Substitutions in a minibinder against a DUF4783 protein

The target is a DUF4783 domain-containing protein from an Ignavibacteria bacterium.

Target sequence: MIRKSFYIILSFSIWIALCEVLYPQSFNPKGQLKDQKLTGDVPRVIFNKIEEGFSLRDINKFSNNISSQTYLSLPNGITGYYSATQVFYILQDFSRIYKPVSFRFLTVNERTDNPYASGYYRYESRGVRGTAQVYISLKLFGNSWKISQITIN

Starting binder sequence: SDRDDRKGFGSPEEYERIKRLFKEFEKPAKKYERDKGSEDEEESKEPARRFMRRLSKEDRNKLLFYIGRKMDNGPNPKYYEIFLRIFLRFFLAM

The predicted pose of the binder on its target:
């Protein structure tokens, strides 16, 4: 009797392990990551690169993550949709004139169809200190996450 | 005319208006580019500053978009890159 109970428990444990082998981890009921061959940086990495890039005044830290059509809104009145190359030059020159004192994301939502981050940009411009609110969102362009909106108010 | 002008301008007439604004910017921008790094640098900024102050916010953004499009898609991207950087210097200073 004890041997039968032992074999039932052992057999159940083997069956659970075989189910995990027979149902490979590549098959995911939610399927999104496995069914989409995503390339490039994940949203968390992109937001980390943006925070680093603004903090170090080095837009090259995230220039490869800028989409070909990015909505841009800046406190000096620059607003509209710009190409990745235009956004690169705009942000490079912006950060040279509005020198970052600190840049921090306070909220990051990376697990949605439209990941976003918000926070603050503290700057010095011509000896005058200021603070702007930051909102940056991503979209999936083909199989890669790219920056789709940058708002600094 | 219409085929190229529809890229972000809405009409051929608006495209031609912004193209004329760029031609008006070229002269003060070239003056600044020529004189920067010299004793005359500070004086050379004033024509570009006056040009920028006379534009509406809307027209500054349209001209910025125009210059950037020419840099991206035009036959002489280095020419327009120079004007983009000059335009940004004066727009961001506002």

Every structure and every effect on binding described here comes from computation, not from experiment.

1. Where does a variant changing binder phenylalanine 65 to glutamine, glycine 68 to serine and phenylalanine 91 to alanine stand against the starting, or parent, sequence? Phe65 grazes target Tyr81, Tyr82 and Gln86, Gly68 grazes Gln86, and Phe91 rests on target Gly77 and Ile78 while its backbone hydrogen-bonds to Asn76. The variant is predicted to fall far behind, with no reliable placement on the target. Losing the ring at 91 may matter, but the three effects cannot be separated.

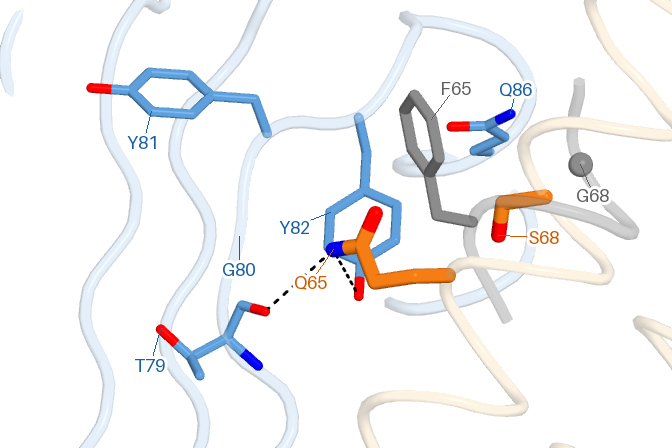
Phenylalanine 65 to glutamine and glycine 68 to serine near target Tyr81, Tyr82 and Gln86, with old side chains gray, new ones orange and target residues blue. Here and below, any dashes link polar atoms that lie close in one sampled model; the text counts only contacts that most of the models share.

2. How does methionine 71 to serine affect the binder's affinity? Met71 lies against Thr85 and Tyr89 on a target helix. Predicted affinity drops sharply, and the binding position becomes uncertain. Serine is probably too short and polar to replace methionine against the tyrosine ring.

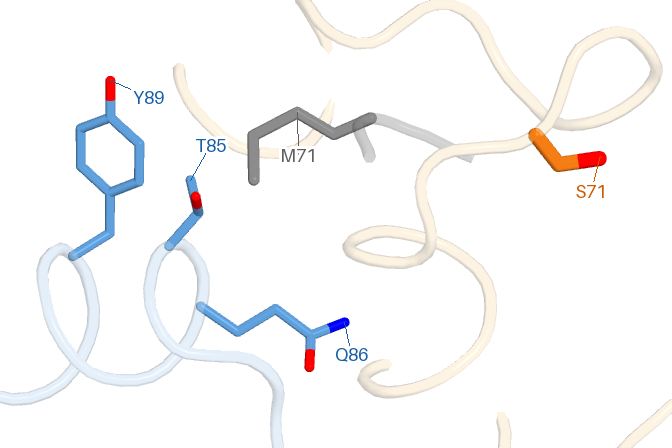
Methionine 71 to serine, overlaid on the parent's pose, with target Thr85, Gln86 and Tyr89.

3. If you tried leucine 64 to alanine, phenylalanine 65 to lysine and glutamate 81 to leucine in the binder, what would you anticipate? On the target, Leu64 contacts Ile78 and Tyr82, Phe65 brushes Tyr81, Tyr82 and Gln86, and Glu81 touches and hydrogen-bonds to Tyr89. A decline is predicted. Ala64 only grazes Tyr82, Lys65 brushes Tyr82 and Gln86, and Leu81 meets Tyr89 without the hydrogen bond. Binder Leu92 gains contact with target Asn76, while binder Leu84 loses Tyr89. Thinner nonpolar packing may explain the decline.

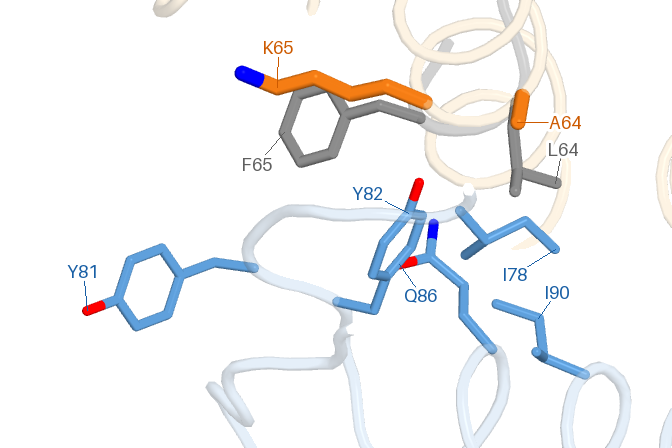
Leucine 64 to alanine and phenylalanine 65 to lysine near target Ile78, Tyr81, Tyr82 and Gln86.

4. How does a variant with leucine 64 to phenylalanine, glutamate 81 to tyrosine and arginine 85 to phenylalanine compare with the parent sequence? Binder Leu64 meets target Ile78 and Tyr82, and binder Glu81 and Arg85 both contact target Tyr89. Arg85 also hydrogen-bonds to target Gln92 and forms a salt bridge with Asp93, close to the like-charged Arg96. The variant ranks far behind in predicted binding, without a dependable pose. Three new rings may crowd the interface, and phenylalanine cannot make arginine's polar bonds.

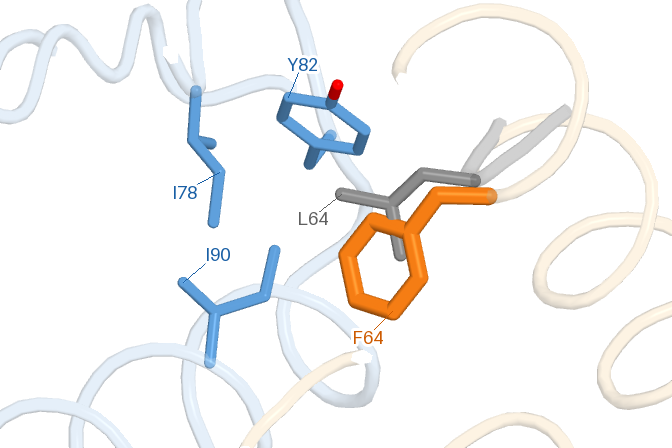
Leucine 64 to phenylalanine, overlaid on the parent's pose, with target Ile78, Tyr82 and Ile90.

5. What does arginine 85 to lysine do to affinity? Binder Arg85 engages target Tyr89, Gln92 and Asp93 at once. Computed affinity decreases greatly, and no trustworthy complex emerges. Lysine keeps the positive charge, which suggests that arginine's reach and its flat, multiply hydrogen-bonding tip are what suit this site.

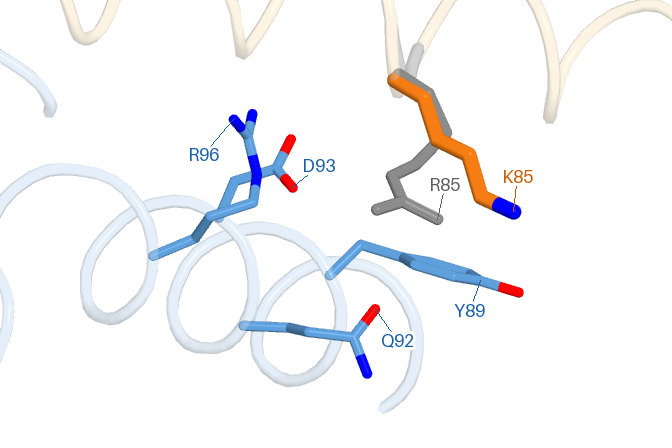
Arginine 85 to lysine beside target Tyr89, Gln92, Asp93 and Arg96.

6. What would you expect from asparagine 61 to isoleucine? Binder Asn61 hydrogen-bonds to target Tyr82 and the backbone of Gly77 and Thr79, and lies against Ile78 and Thr79. The prediction is a steep decline, with the binder's position unresolved. Isoleucine's side chain cannot form hydrogen bonds, so it probably leaves polar groups on this target strand without partners.

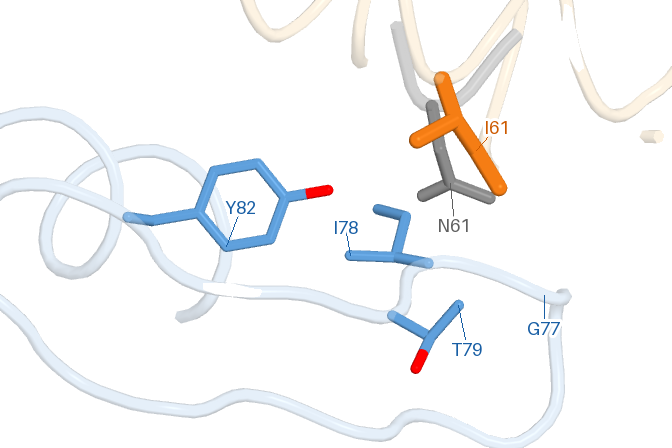
Asparagine 61 to isoleucine beside target Gly77, Ile78, Thr79 and Tyr82.

7. Where does leucine 84 to isoleucine leave the binder relative to the parent sequence? Leu84 leans on target Tyr89. The variant is modelled far behind and cannot be placed reliably. Size and hydrophobicity are unchanged, so the likely cause is shape: isoleucine branches next to the backbone, which suits a helix less well and may shorten its reach toward the target.

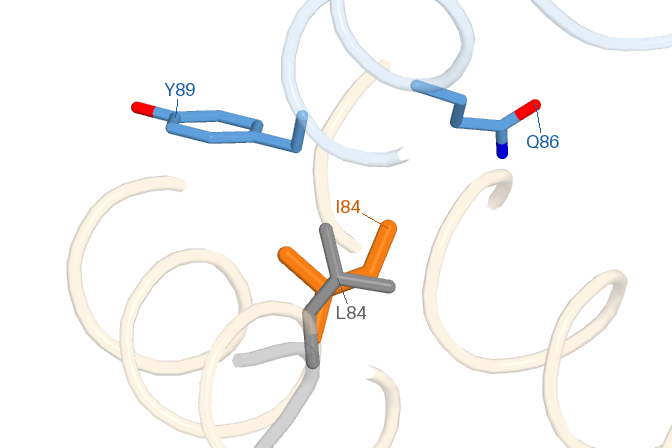
Leucine 84 to isoleucine near target Gln86 and Tyr89.

8. What effect does leucine 64 to phenylalanine have on affinity by itself? Binder Leu64 nestles against target Ile78 and Tyr82. Predicted affinity falls heavily, and no clear binding arrangement remains. The space probably cannot take a rigid ring, and this substitution alone could account for the result of variant 4.

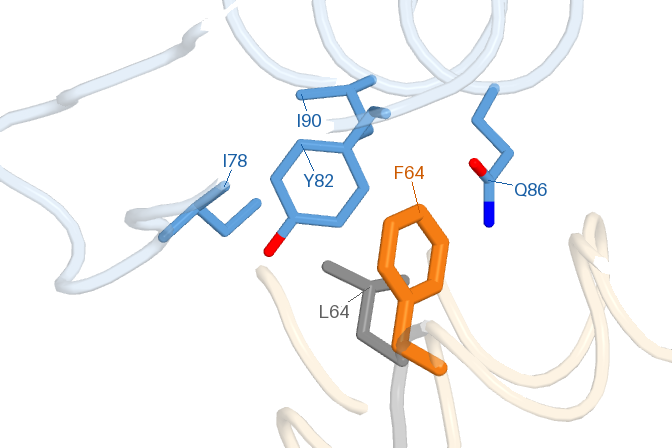
Leucine 64 to phenylalanine among target Ile78, Tyr82, Gln86 and Ile90.

9. If you changed binder phenylalanine 65 to tyrosine, aspartate 72 to glutamate and phenylalanine 91 to proline, what would follow? On the target, Phe65 skims Tyr81, Tyr82 and Gln86, Asp72 hydrogen-bonds to Ser83, and Phe91 engages Asn76, Gly77 and Ile78. A large decline is computed, leaving the pose in doubt. Proline may distort the end of the binder's last helix, although the other substitutions could contribute.

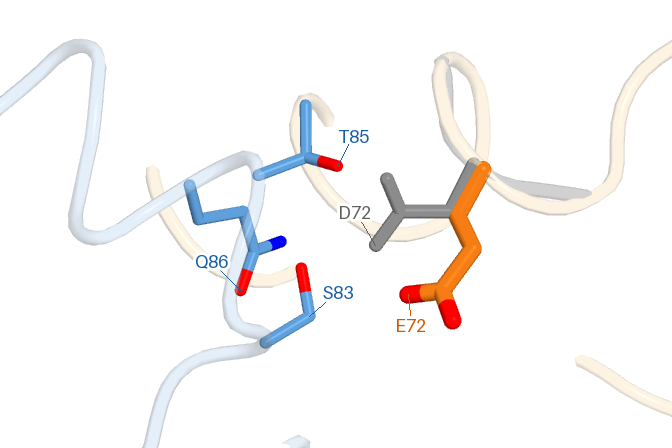
Aspartate 72 to glutamate, overlaid on the parent's pose, with target Ser83, Thr85 and Gln86.

10. Where does a variant with lysine 57 to threonine, leucine 64 to asparagine and arginine 85 to methionine stand? Binder Lys57 touches target Gly77, Leu64 covers target Ile78 and Tyr82, and Arg85 engages target Tyr89, Gln92 and Asp93. Its predicted binding trails the parent sequence by far, with no convincing placement. A polar group in a nonpolar patch and a missing salt bridge are both plausible causes.

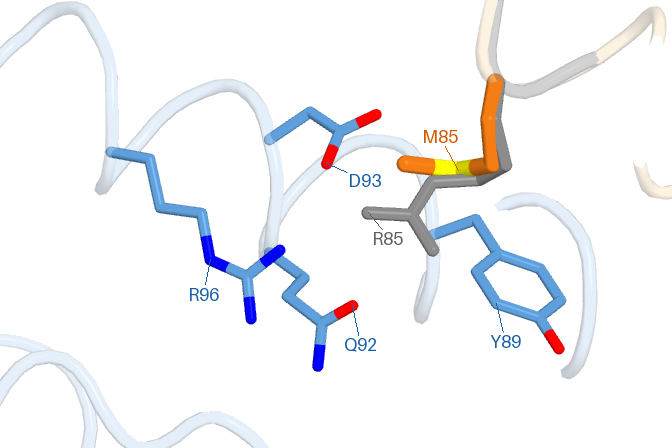
Arginine 85 to methionine, overlaid on the parent's pose, with target Tyr89, Gln92, Asp93 and Arg96.

11. How does affinity respond to aspartate 72 to glutamine? Binder Asp72 hydrogen-bonds to Ser83 in a target loop. Modelled affinity decreases sharply. The binder adopts a different pose, in which Gln72 hydrogen-bonds to target Asn114 and Ser148. The short, charged aspartate may help hold the original arrangement, and the new bonds apparently do not compensate.

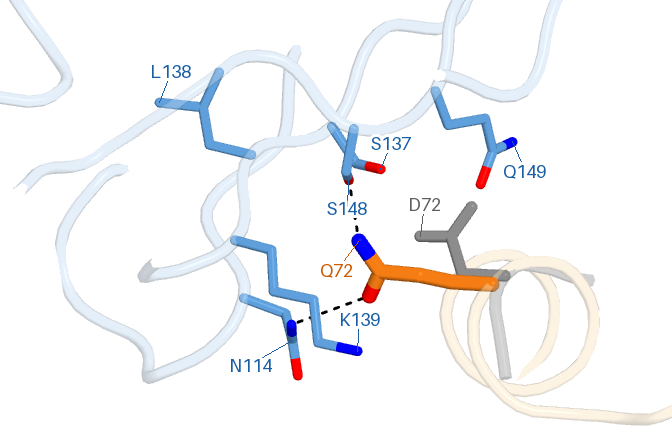
Aspartate 72 to glutamine, with the parent overlaid on the variant's pose, near target Asn114 and Ser148.

12. What would you anticipate from glutamate 81 to arginine? Binder Glu81 rests against target Tyr89 and hydrogen-bonds to it. A large improvement is predicted, and this variant becomes the parent sequence. Arg81 stays against Tyr89 without the hydrogen bond, and binder Met71 gains contact with target Gln86. Arginine's positive charge may suit the aromatic ring better than a negative one, though the contacts explain the size of the gain only partly.

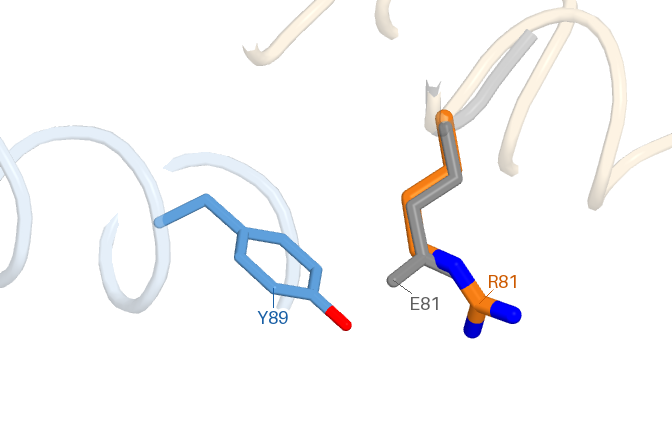
Glutamate 81 to arginine beside target Tyr89.

13. How does a variant with binder phenylalanine 65 to isoleucine, aspartate 72 to histidine and alanine 93 to valine compare with this new parent sequence? Phe65 now sits against target Tyr82, Asp72 hydrogen-bonds to target Ser83, and the Ala93 backbone bonds to target Arg126. The variant is predicted to land far behind, its docking uncertain. Losing Asp72 is a reasonable suspect given variant 11, but it is not isolated here.

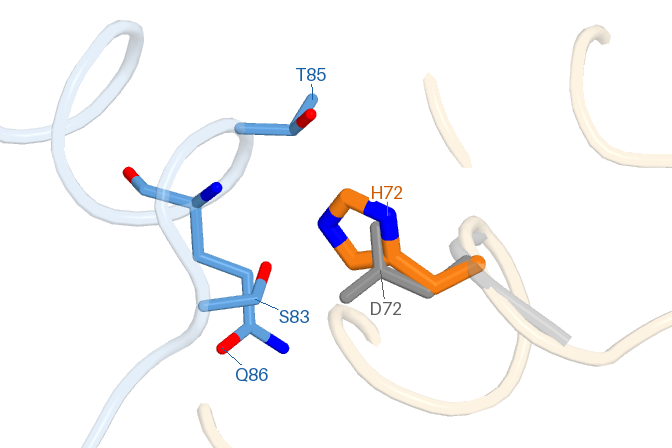
Aspartate 72 to histidine, overlaid on the parent's pose, with target Ser83, Thr85 and Gln86.

14. What is the effect of leucine 84 to phenylalanine on affinity? Binder Leu84 contacts target Tyr89. Predicted affinity increases, and the substitution joins Arg81 in the parent sequence. Phe84 reaches target Gln86 and Ile90 as well as Tyr89, and binder Asp72 also settles against Gln86. The larger ring seems to fill room along the target helix that neither leucine nor isoleucine can.

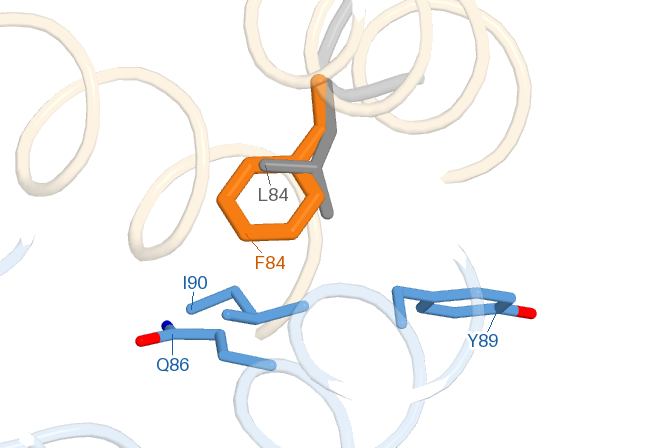
Leucine 84 to phenylalanine beside target Gln86, Tyr89 and Ile90.

15. If you tried glycine 8 to leucine, proline 77 to lysine and alanine 93 to proline in the binder, what would you expect? Gly8 and Pro77, in the first and last helices, make no lasting target contact, and Ala93, in the tail, only grazes target Arg126. An improvement is predicted, and all three are kept. Leu8 and Lys77 likewise lack steady contact, while Pro93 rests on target Ile97. That nonpolar contact may help, as may replacing glycine and proline within helices, so no single substitution gets the credit.

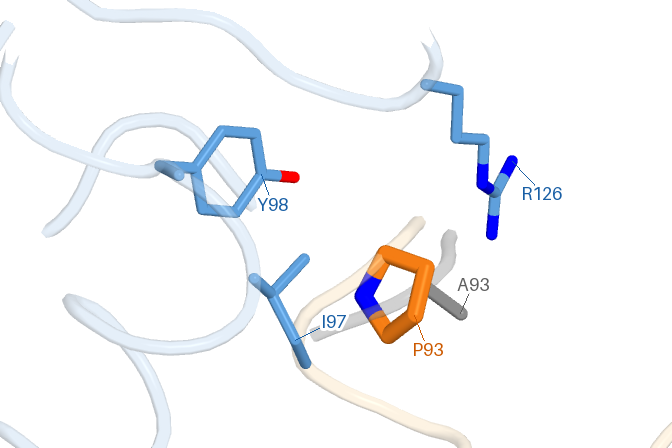
Alanine 93 to proline near target Ile97, Tyr98 and Arg126.

The best design overall carries Leu8, Lys77, Arg81, Phe84 and Pro93. It is predicted to bind far better than the start, with a confidently modelled interface.

Final binder sequence: SDRDDRKLFGSPEEYERIKRLFKEFEKPAKKYERDKGSEDEEESKEPARRFMRRLSKEDRNKLLFYIGRKMDNGPNKKYYRIFFRIFLRFFLPM

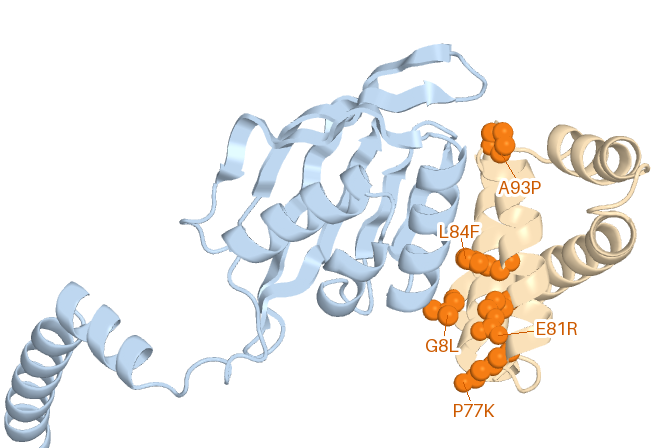
The final complex, with the target pale blue, the binder pale orange and side chains that differ from the start as orange spheres.

What does this target want from a binder? The predictions favor two helices covering the target's strand residues Gly77 to Tyr82 and its helix around Tyr89. Against the strands, they favor a hydrogen-bonding asparagine at binder position 61 and a medium-sized nonpolar leucine at 64, with binder Phe91 also covering target Ile78. Around target Tyr89, they favor methionine at 71, arginine at 81, phenylalanine at 84, and an arginine at 85 that also bonds to target Gln92 and Asp93. Binder Asp72 supplies hydrogen bonds to target Ser83 and Gln86. Binder Leu88 and Leu92, never varied, extend the nonpolar surface toward target Ile97, where Pro93 joins them.

The predictions disfavor phenylalanine at 64, isoleucine at 61, serine at 71 and glutamine at 72. Even conservative swaps, isoleucine at 84 or lysine at 85, carry a large predicted cost, so matching hydrophobicity or charge appears insufficient without the matching shape.